Researcher: The target is a DUF3015 domain-containing protein from Hyphomonadaceae: MCLLAVASCEQETSERHSSAGINETQIRLIANDLAVEKGMNLLCEANGEDNLSTFMEELRHSGISKEVRESIAADSVVMMNKISTEEPEYICTPEMFESSAIRVAEARKKWDEMRGITQ

The starting minibinder is: MSKIKFLKKLVKEIKKLFEIIYKDDDDDDEEEKFILFFKFIDKRGGNPFLGGLLYKVAKKLLQ

Computed backbone of the complex, before any changes:
């Protein structure tokens, strides 16, 4: 009696990294939100904080390789330029800045958690 | 905002990022690294002339 032939179809195949480690994918997602913020500030001529530059300094002090930091900076420039091609009337609204502020706050919190800093 | 005004602002931000990345480096190949950074932007962006345009604006601002 061998009834195990189809049991292999129930296999869990997905592996996920723990949430505790600093990894490149998460750093890039954080940088993307900060680059969007900066692009909006440039497009809308707003006097917002420069969270992207602050983050890039923090990456340097956190031992992130120059090659990764270069690519993140280049991707950030691409995103800022992409934002600049949008219509200001769609981007430069209180609703868009509120949405961006929420994403930026979440990104900064995630970054602090990755570095073991409680906010 | 005019296209040129925006590009000048973007170049200033690129310069800021470049300085952060290369803050600890020696100065002897800084211009070559600056040019390569703009070429890297073109490679990453899928817009093959963005970095070249930004570099031309940057040279003008540095003079």
């Amino acid at each position: 009696m061998c009834l195990l032939a189809v049991a292999s179809c129930e296999q869990e195949t997905s592996e996920r990294h723990s949430s505790a480690g600093i990894n490149e994918t998460q750093i890039r997602l954080i940088a993307n939100d900060l680059a969007v913020e900066k692009g909006m500030n440039l497009l809308c001529e707003a006097n917002g904080e420069d969270n992207l530059s602050t983050f890039m300094e923090e990456l340097r002090h956190s031992g992130i390789s120059k090659e990764v930091r270069e690519s993140i900076a280049a991707d950030s420039v691409v995103m800022m330029n992409k934002i600049s091609t949008e219509e200001p009337e769609y981007i430069c609204t209180p609703e868009m800045f509120e949405s961006s502020a929420i994403r930026v706050a979440e990104a900064r919190k995630k970054w602090d958690e990755m570095r073991g800093i409680t906010q | 905002m005019s296209k040129i005004k925006f590009l000048k602002k973007l170049v200033k931000e690129i310069k800021k990022l470049f300085e952060i990345i290369y803050k600890d480096d020696d100065d002897d190949d800084e211009e070559e690294k600056f040019i390569l950074f703009f070429k890297f932007i073109d490679k990453r962006g899928g817009n093959p002339f963005l970095g070249g345009l930004l570099y031309k604006v940057a040279k003008k601002l540095l003079q």

Modeller: All structures and binding effects here are computed predictions, not measurements.

Researcher: Does I21L+D29T+G45S favour binding or disfavour it?

Modeller: Favours it, by prediction, so this variant becomes the template for further mutations. Binder Leu21 rests against target Arg69, Glu70 and Ala73, whereas isoleucine lay against Lys66 and Glu70. Binder Ser45 meets target Val78, which glycine only grazed, and position 29 stays off the interface. Either new fit could be responsible.

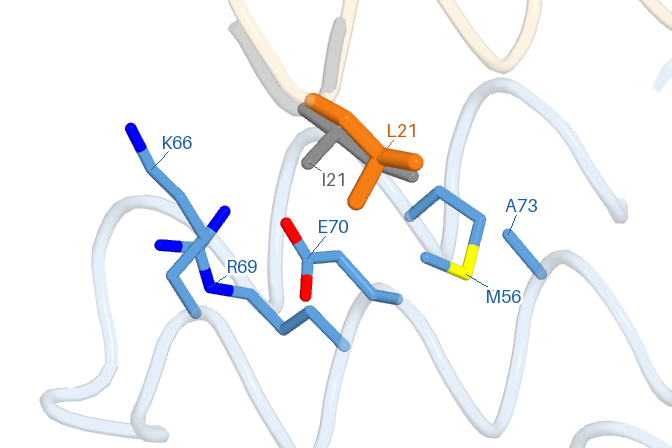
I21L near target Arg69, Glu70 and Ala73, with the old side chain gray, the new one orange and target residues blue. Only one of the repeated predictions is pictured each time, with dashes for its possible hydrogen bonds; the description keeps to bonds found in a majority of the models.

Researcher: Assess whether I14A damages binding to the target.

Modeller: It does; predicted binding suffers, and the template stays. Alanine in the binder's first helix still touches target Val77, but probably fills the space beside it less fully than isoleucine in this template.

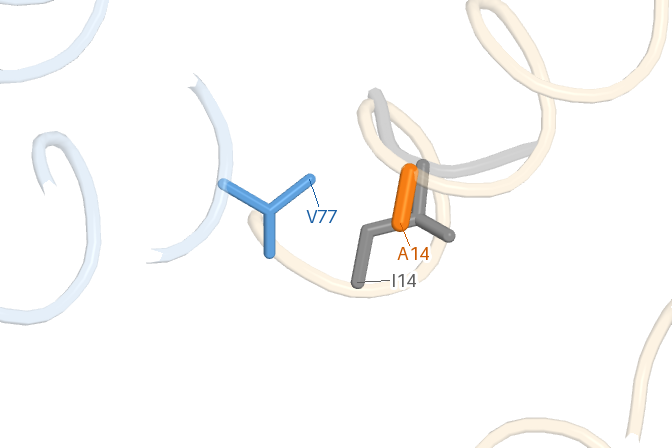
I14A beside target Val77.

Researcher: Does F6T+L10V+E13K make this a better or a worse binder?

Modeller: A far worse one, as modelled. No reliable pose emerges, so the new contacts are unknown. In the template, binder Phe6 covers target Leu42 and Ser84, binder Leu10 meets target Met80 and Asn81, and binder Glu13 pairs with target Lys38. Shrinking hydrophobic side chains and reversing that charge could each hurt.

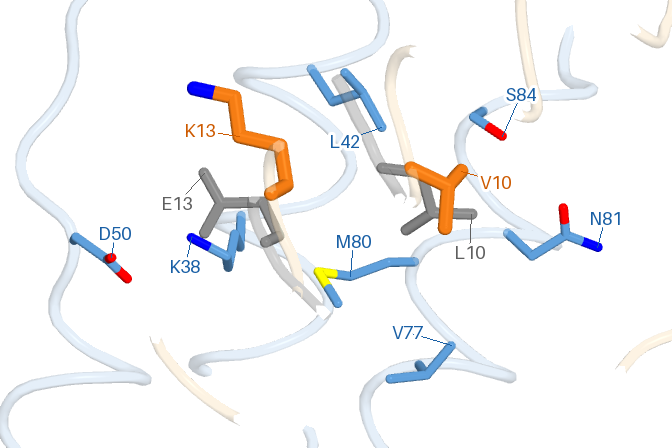
E13K and L10V with target Lys38, Leu42, Met80 and Asn81.

Researcher: Relative to the template, is the I14F variant tighter or looser?

Modeller: Much looser, in the prediction. Although larger, binder Phe14 hardly reaches target Val77, against which isoleucine sat. The rigid ring may be the wrong shape for this spot.

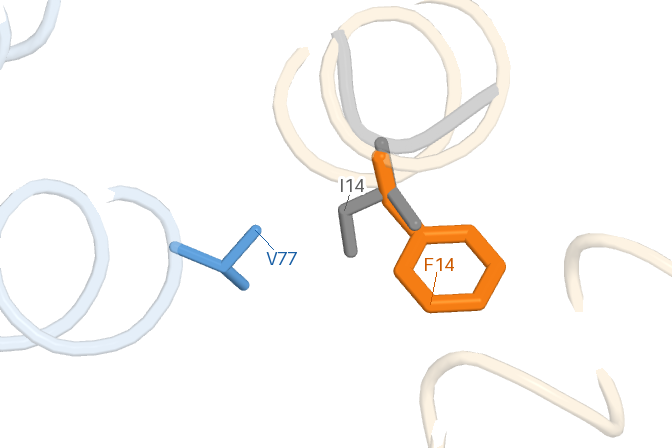
I14F beside target Val77.

Researcher: Would you expect L21F+K23R+L54V to loosen the binder's hold?

Modeller: Yes, I would expect it to loosen greatly. Binder Phe21 loses leucine's contact with target Ala73. Binder Arg23 keeps the salt bridge to target Glu57 but no longer lies against Arg60, and binder Val54 loses a faint touch on target Val77. Farther off, binder Lys9 and Leu10 let go of target Glu45 and Met80, suggesting a shifted first helix.

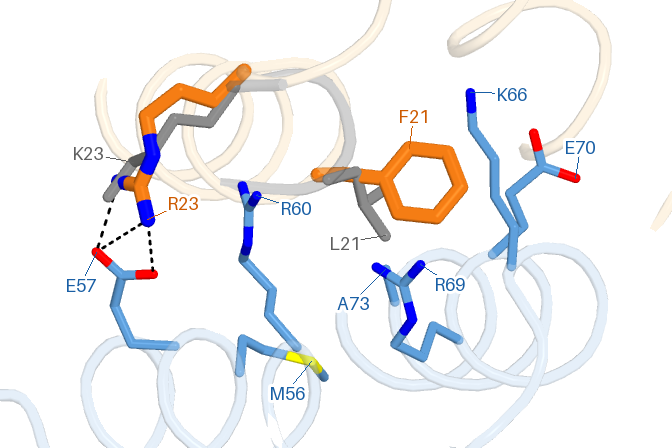
L21F and K23R with target Glu57, Arg60, Arg69, Glu70 and Ala73.

Researcher: Is the effect of K5G+L21H+L54K on affinity positive, negative, or null?

Modeller: Strongly negative, as computed. Binder Gly5 gives up lysine's salt bridge to target Glu45 and may weaken the helix. Binder His21 hydrogen-bonds to target Arg69 but leaves Ala73, while binder Lys54 finds no lasting partner. The blame can't be divided among them.

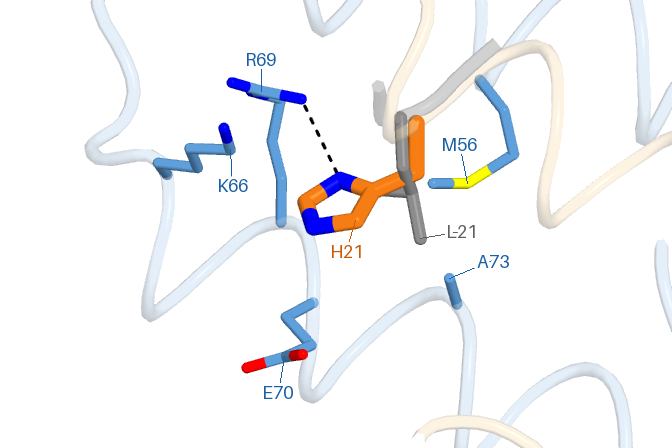
L21H with target Lys66, Arg69, Glu70 and Ala73.

Researcher: Does I20Q+Y22H+R44N favour binding or disfavour it?

Modeller: Disfavours it heavily, by prediction. Binder Gln20 adds a hydrogen bond to the backbone of target Ser53, but binder His22 loses tyrosine's bond to target Glu70. At binder position 44, a salt bridge to target Asp75 becomes a hydrogen bond from neutral asparagine. The new polar contacts apparently don't repay the losses.

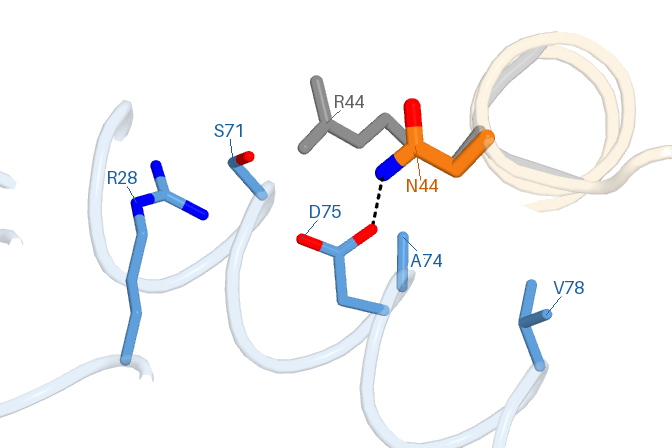
R44N with target Arg28, Ala74 and Asp75.

Researcher: Assess whether F40V damages binding.

Modeller: It doesn't; predicted binding improves, and this becomes the template. In the binder's second helix, Phe40 spanned target Glu70, Ser71 and Ala74, whereas valine touches only Ala74. A compact side chain may sit more comfortably against that small alanine and its polar neighbours.

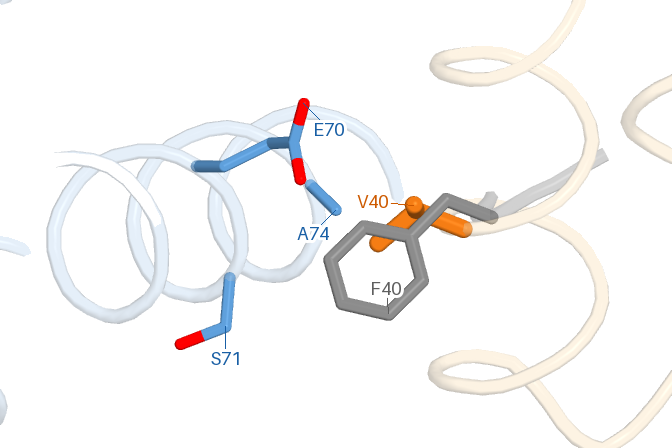
F40V with target Glu70, Ser71 and Ala74.

Researcher: Does F37Y turn this into a better or a worse binder?

Modeller: A much worse binder, as modelled. The ring still lies on target Glu70, Ala73 and Ala74, and tyrosine adds hydrogen bonds to the alanines' backbone, but binder Val40 loses target Ala74. The hydroxyl may crowd this patch, or cost more to strip of water than its bonds return.

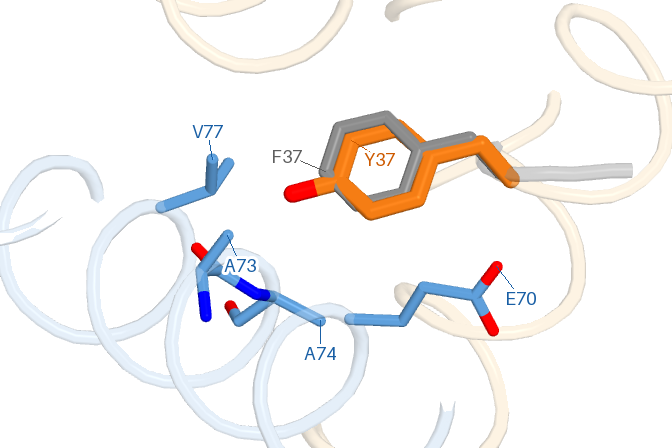
F37Y with target Glu70, Ala73 and Ala74.

Researcher: Is the L17I variant tighter or looser than the template?

Modeller: Far looser, in the prediction. Binder residue 17 keeps target Leu52 but trades Met56 for Ala73. Since the two side chains are equal in size, isoleucine's branching close to the backbone probably spoils the fit.

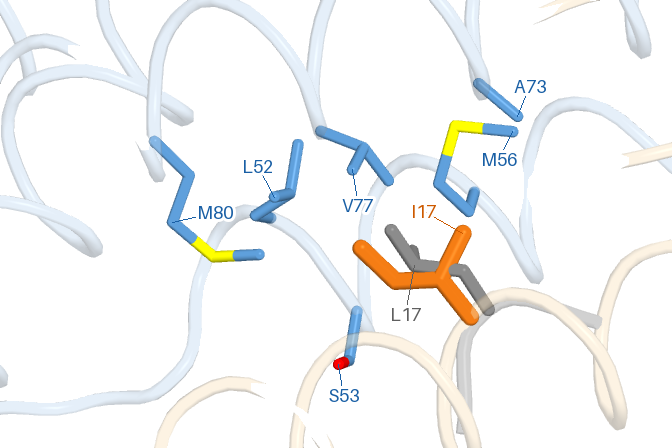
L17I with target Leu52, Met56 and Ala73.

Researcher: Would you expect Y22A to loosen the hold?

Modeller: No, the predicted hold is about the same, and the template keeps tyrosine. Binder Ala22 loses the hydrogen bond to target Glu70 and only brushes Lys66. Those contacts seem dispensable, or are offset as binder Lys23 and Val40 settle against target Glu57 and Glu70.

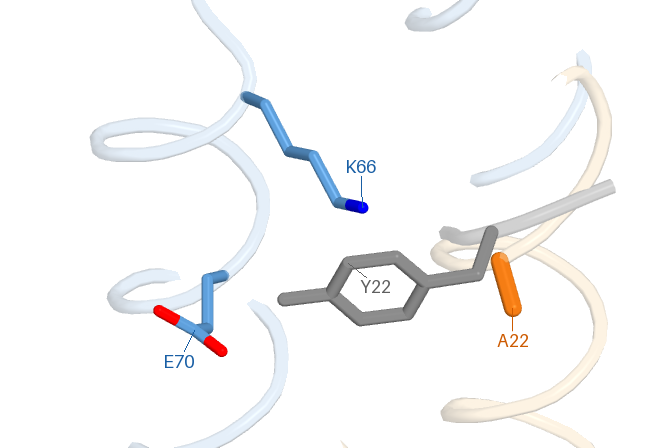
Y22A with target Lys66 and Glu70.

Researcher: Is the effect of L21V+R44F+S45V positive, negative, or null?

Modeller: Sharply negative for computed affinity. Binder Val21 falls short of target Ala73. Binder Phe44 and Val45 both disengage, giving up arginine's salt bridge to target Asp75 and serine's contact with target Val78. Losing binder Arg44 again accompanies a large drop, though it isn't isolated.

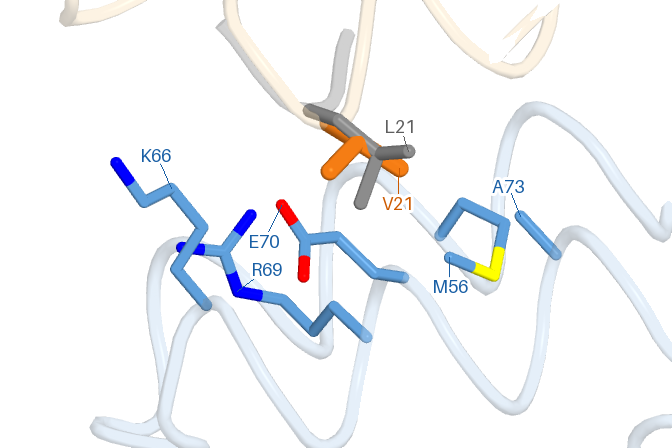
L21V with target Arg69, Glu70 and Ala73.

Researcher: Does K5L+L21E+Y22F favour binding or disfavour it?

Modeller: Neither, it seems from the prediction, so the template stands. Binder Leu5 loses the salt bridge to target Glu45, and binder Phe22 the hydrogen bond to target Glu70. Binder Glu21 leaves target Ala73 but pairs with positively charged Arg69, which may compensate.

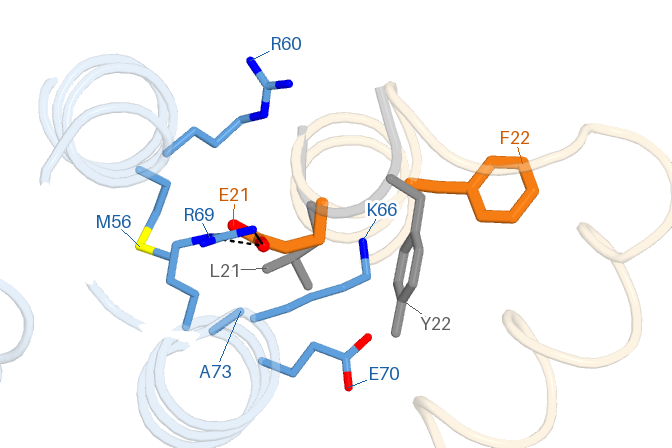
L21E and Y22F with target Lys66, Arg69 and Glu70.

Researcher: Assess whether I20N damages binding.

Modeller: It doesn't; modelled binding is stable, though the mutation isn't kept. Binder Ile20 lay across target Ser53, Met56, Glu57 and Arg60. Asparagine retains Met56 and hydrogen-bonds to Glu57, so this partly polar patch appears to accept either chemistry.

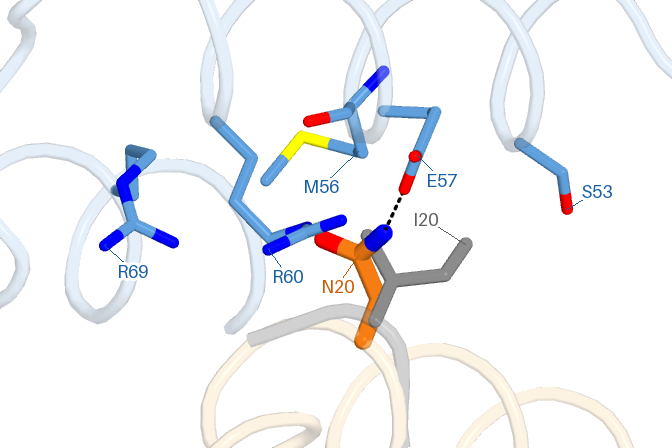
I20N with target Ser53, Met56, Glu57 and Arg60.

Researcher: Does F6D+K16L+I20E give a better or a worse binder?

Modeller: A far worse one, by prediction. Binder Asp6 abandons target Leu42, Leu43 and Ser84, a largely oily patch ill suited to a charge. Binder Leu16 loses lysine's salt bridge to target Asp50. Binder Glu20 gains one to target Arg60, but sits near the like-charged Glu57. Any of these could contribute.

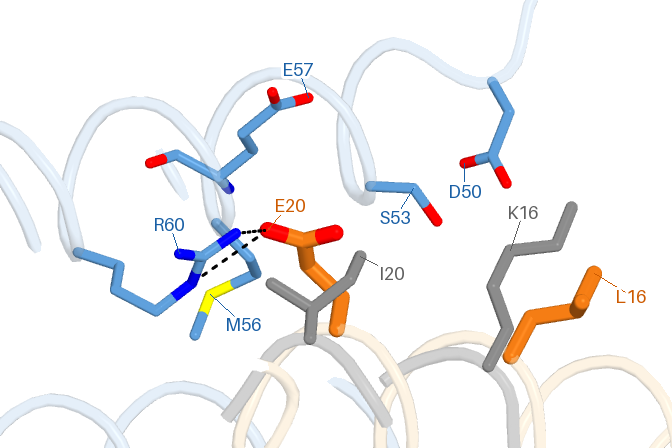
I20E and K16L with target Asp50, Glu57 and Arg60.

Researcher: Relative to the template, is K3R+I4M+L62N tighter or looser?

Modeller: Tighter, as computed, and it becomes the template. Binder Arg3 only skims target Ser84, as lysine did, and binder positions 4 and 62 have no lasting target contact before or after. The contacts don't explain the gain.

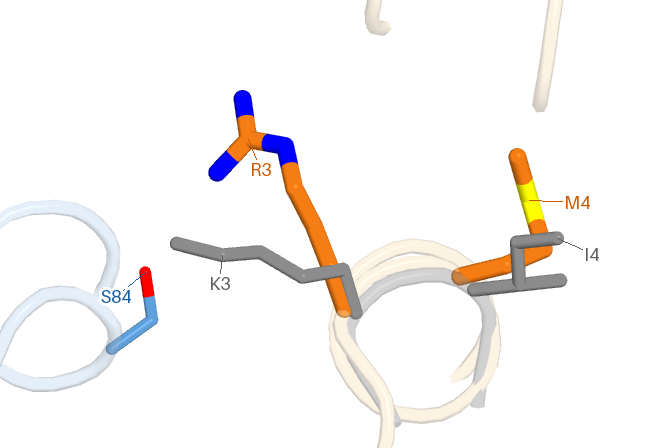
K3R and I4M with target Ser84.

Researcher: Would you expect K5E+L53Q+K60V to loosen the hold?

Modeller: No, the expected hold is essentially unchanged, and the template stays. Binder positions 53 and 60 remain off the interface. Binder Glu5 replaces a salt bridge to target Glu45 with a like charge, suggesting that this bridge contributes little.

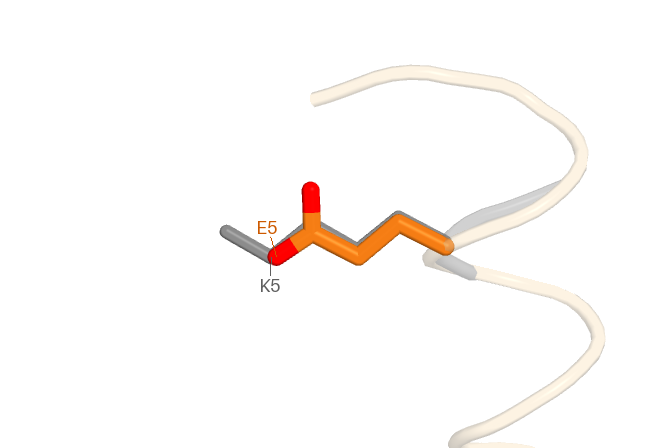
K5E, with the old binder laid onto the new pose and no target residue near enough to draw.

Researcher: Is the effect of I14A+K23V+D28L on affinity positive, negative, or null?

Modeller: Roughly null, in the prediction, so it isn't adopted. Binder Ala14 scarcely reaches target Val77, binder Val23 loses the salt bridge to target Glu57 while still touching Arg60, and position 28 stays uninvolved. I14A hurt alone in an earlier template; here, new hydrogen bonds from binder Arg3 to target Asn81 and Ser84 may cushion it.

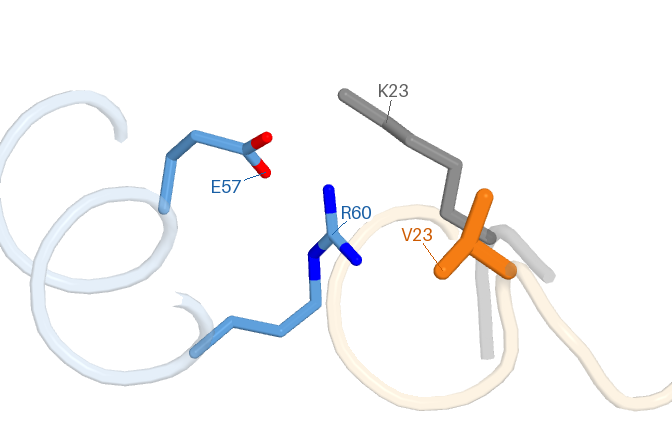
K23V with target Glu57 and Arg60.

Researcher: Which design is best overall?

Modeller: The one carrying K3R+I4M+I21L+D29T+F40V+G45S+L62N, predicted to bind far better than the start, with a confidently modelled interface: MSRMKFLKKLVKEIKKLFEILYKDDDDDTEEEKFILFFKVIDKRSGNPFLGGLLYKVAKKLNQ

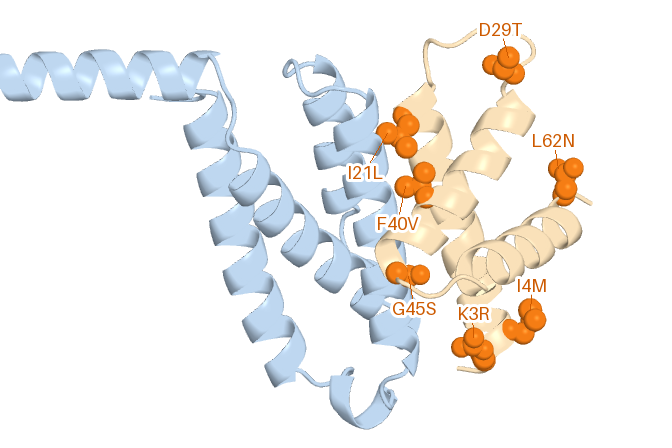
The final complex, with the target pale blue, the binder pale orange and side chains that differ from the start as orange spheres.

Researcher: What does this target want from a binder?

Modeller: The predictions favour closely fitted hydrophobic side chains. Single mutations support binder Leu17 on target Leu52 and Met56, binder Ile14 on target Val77, and binder Phe37 with a compact Val40 around target Ala73 and Ala74. They argue against a ring at 14, isoleucine at 17, tyrosine at 37 and, depending on context, alanine at 14.

Combined mutations suggest, less firmly, keeping the binder's hydrophobic Phe6 and Leu10, its small Ser45, and the salt bridges from its Glu13, Lys16 and Arg44 to target Lys38, Asp50 and Asp75, respectively. Leucine suits binder position 21 and glutamate seems tolerated, while phenylalanine, histidine and valine appear only in much poorer variants. Binder positions 5 and 22 look more forgiving, and 20 accepts asparagine. Extra hydrogen bonds alone don't promise better predicted binding.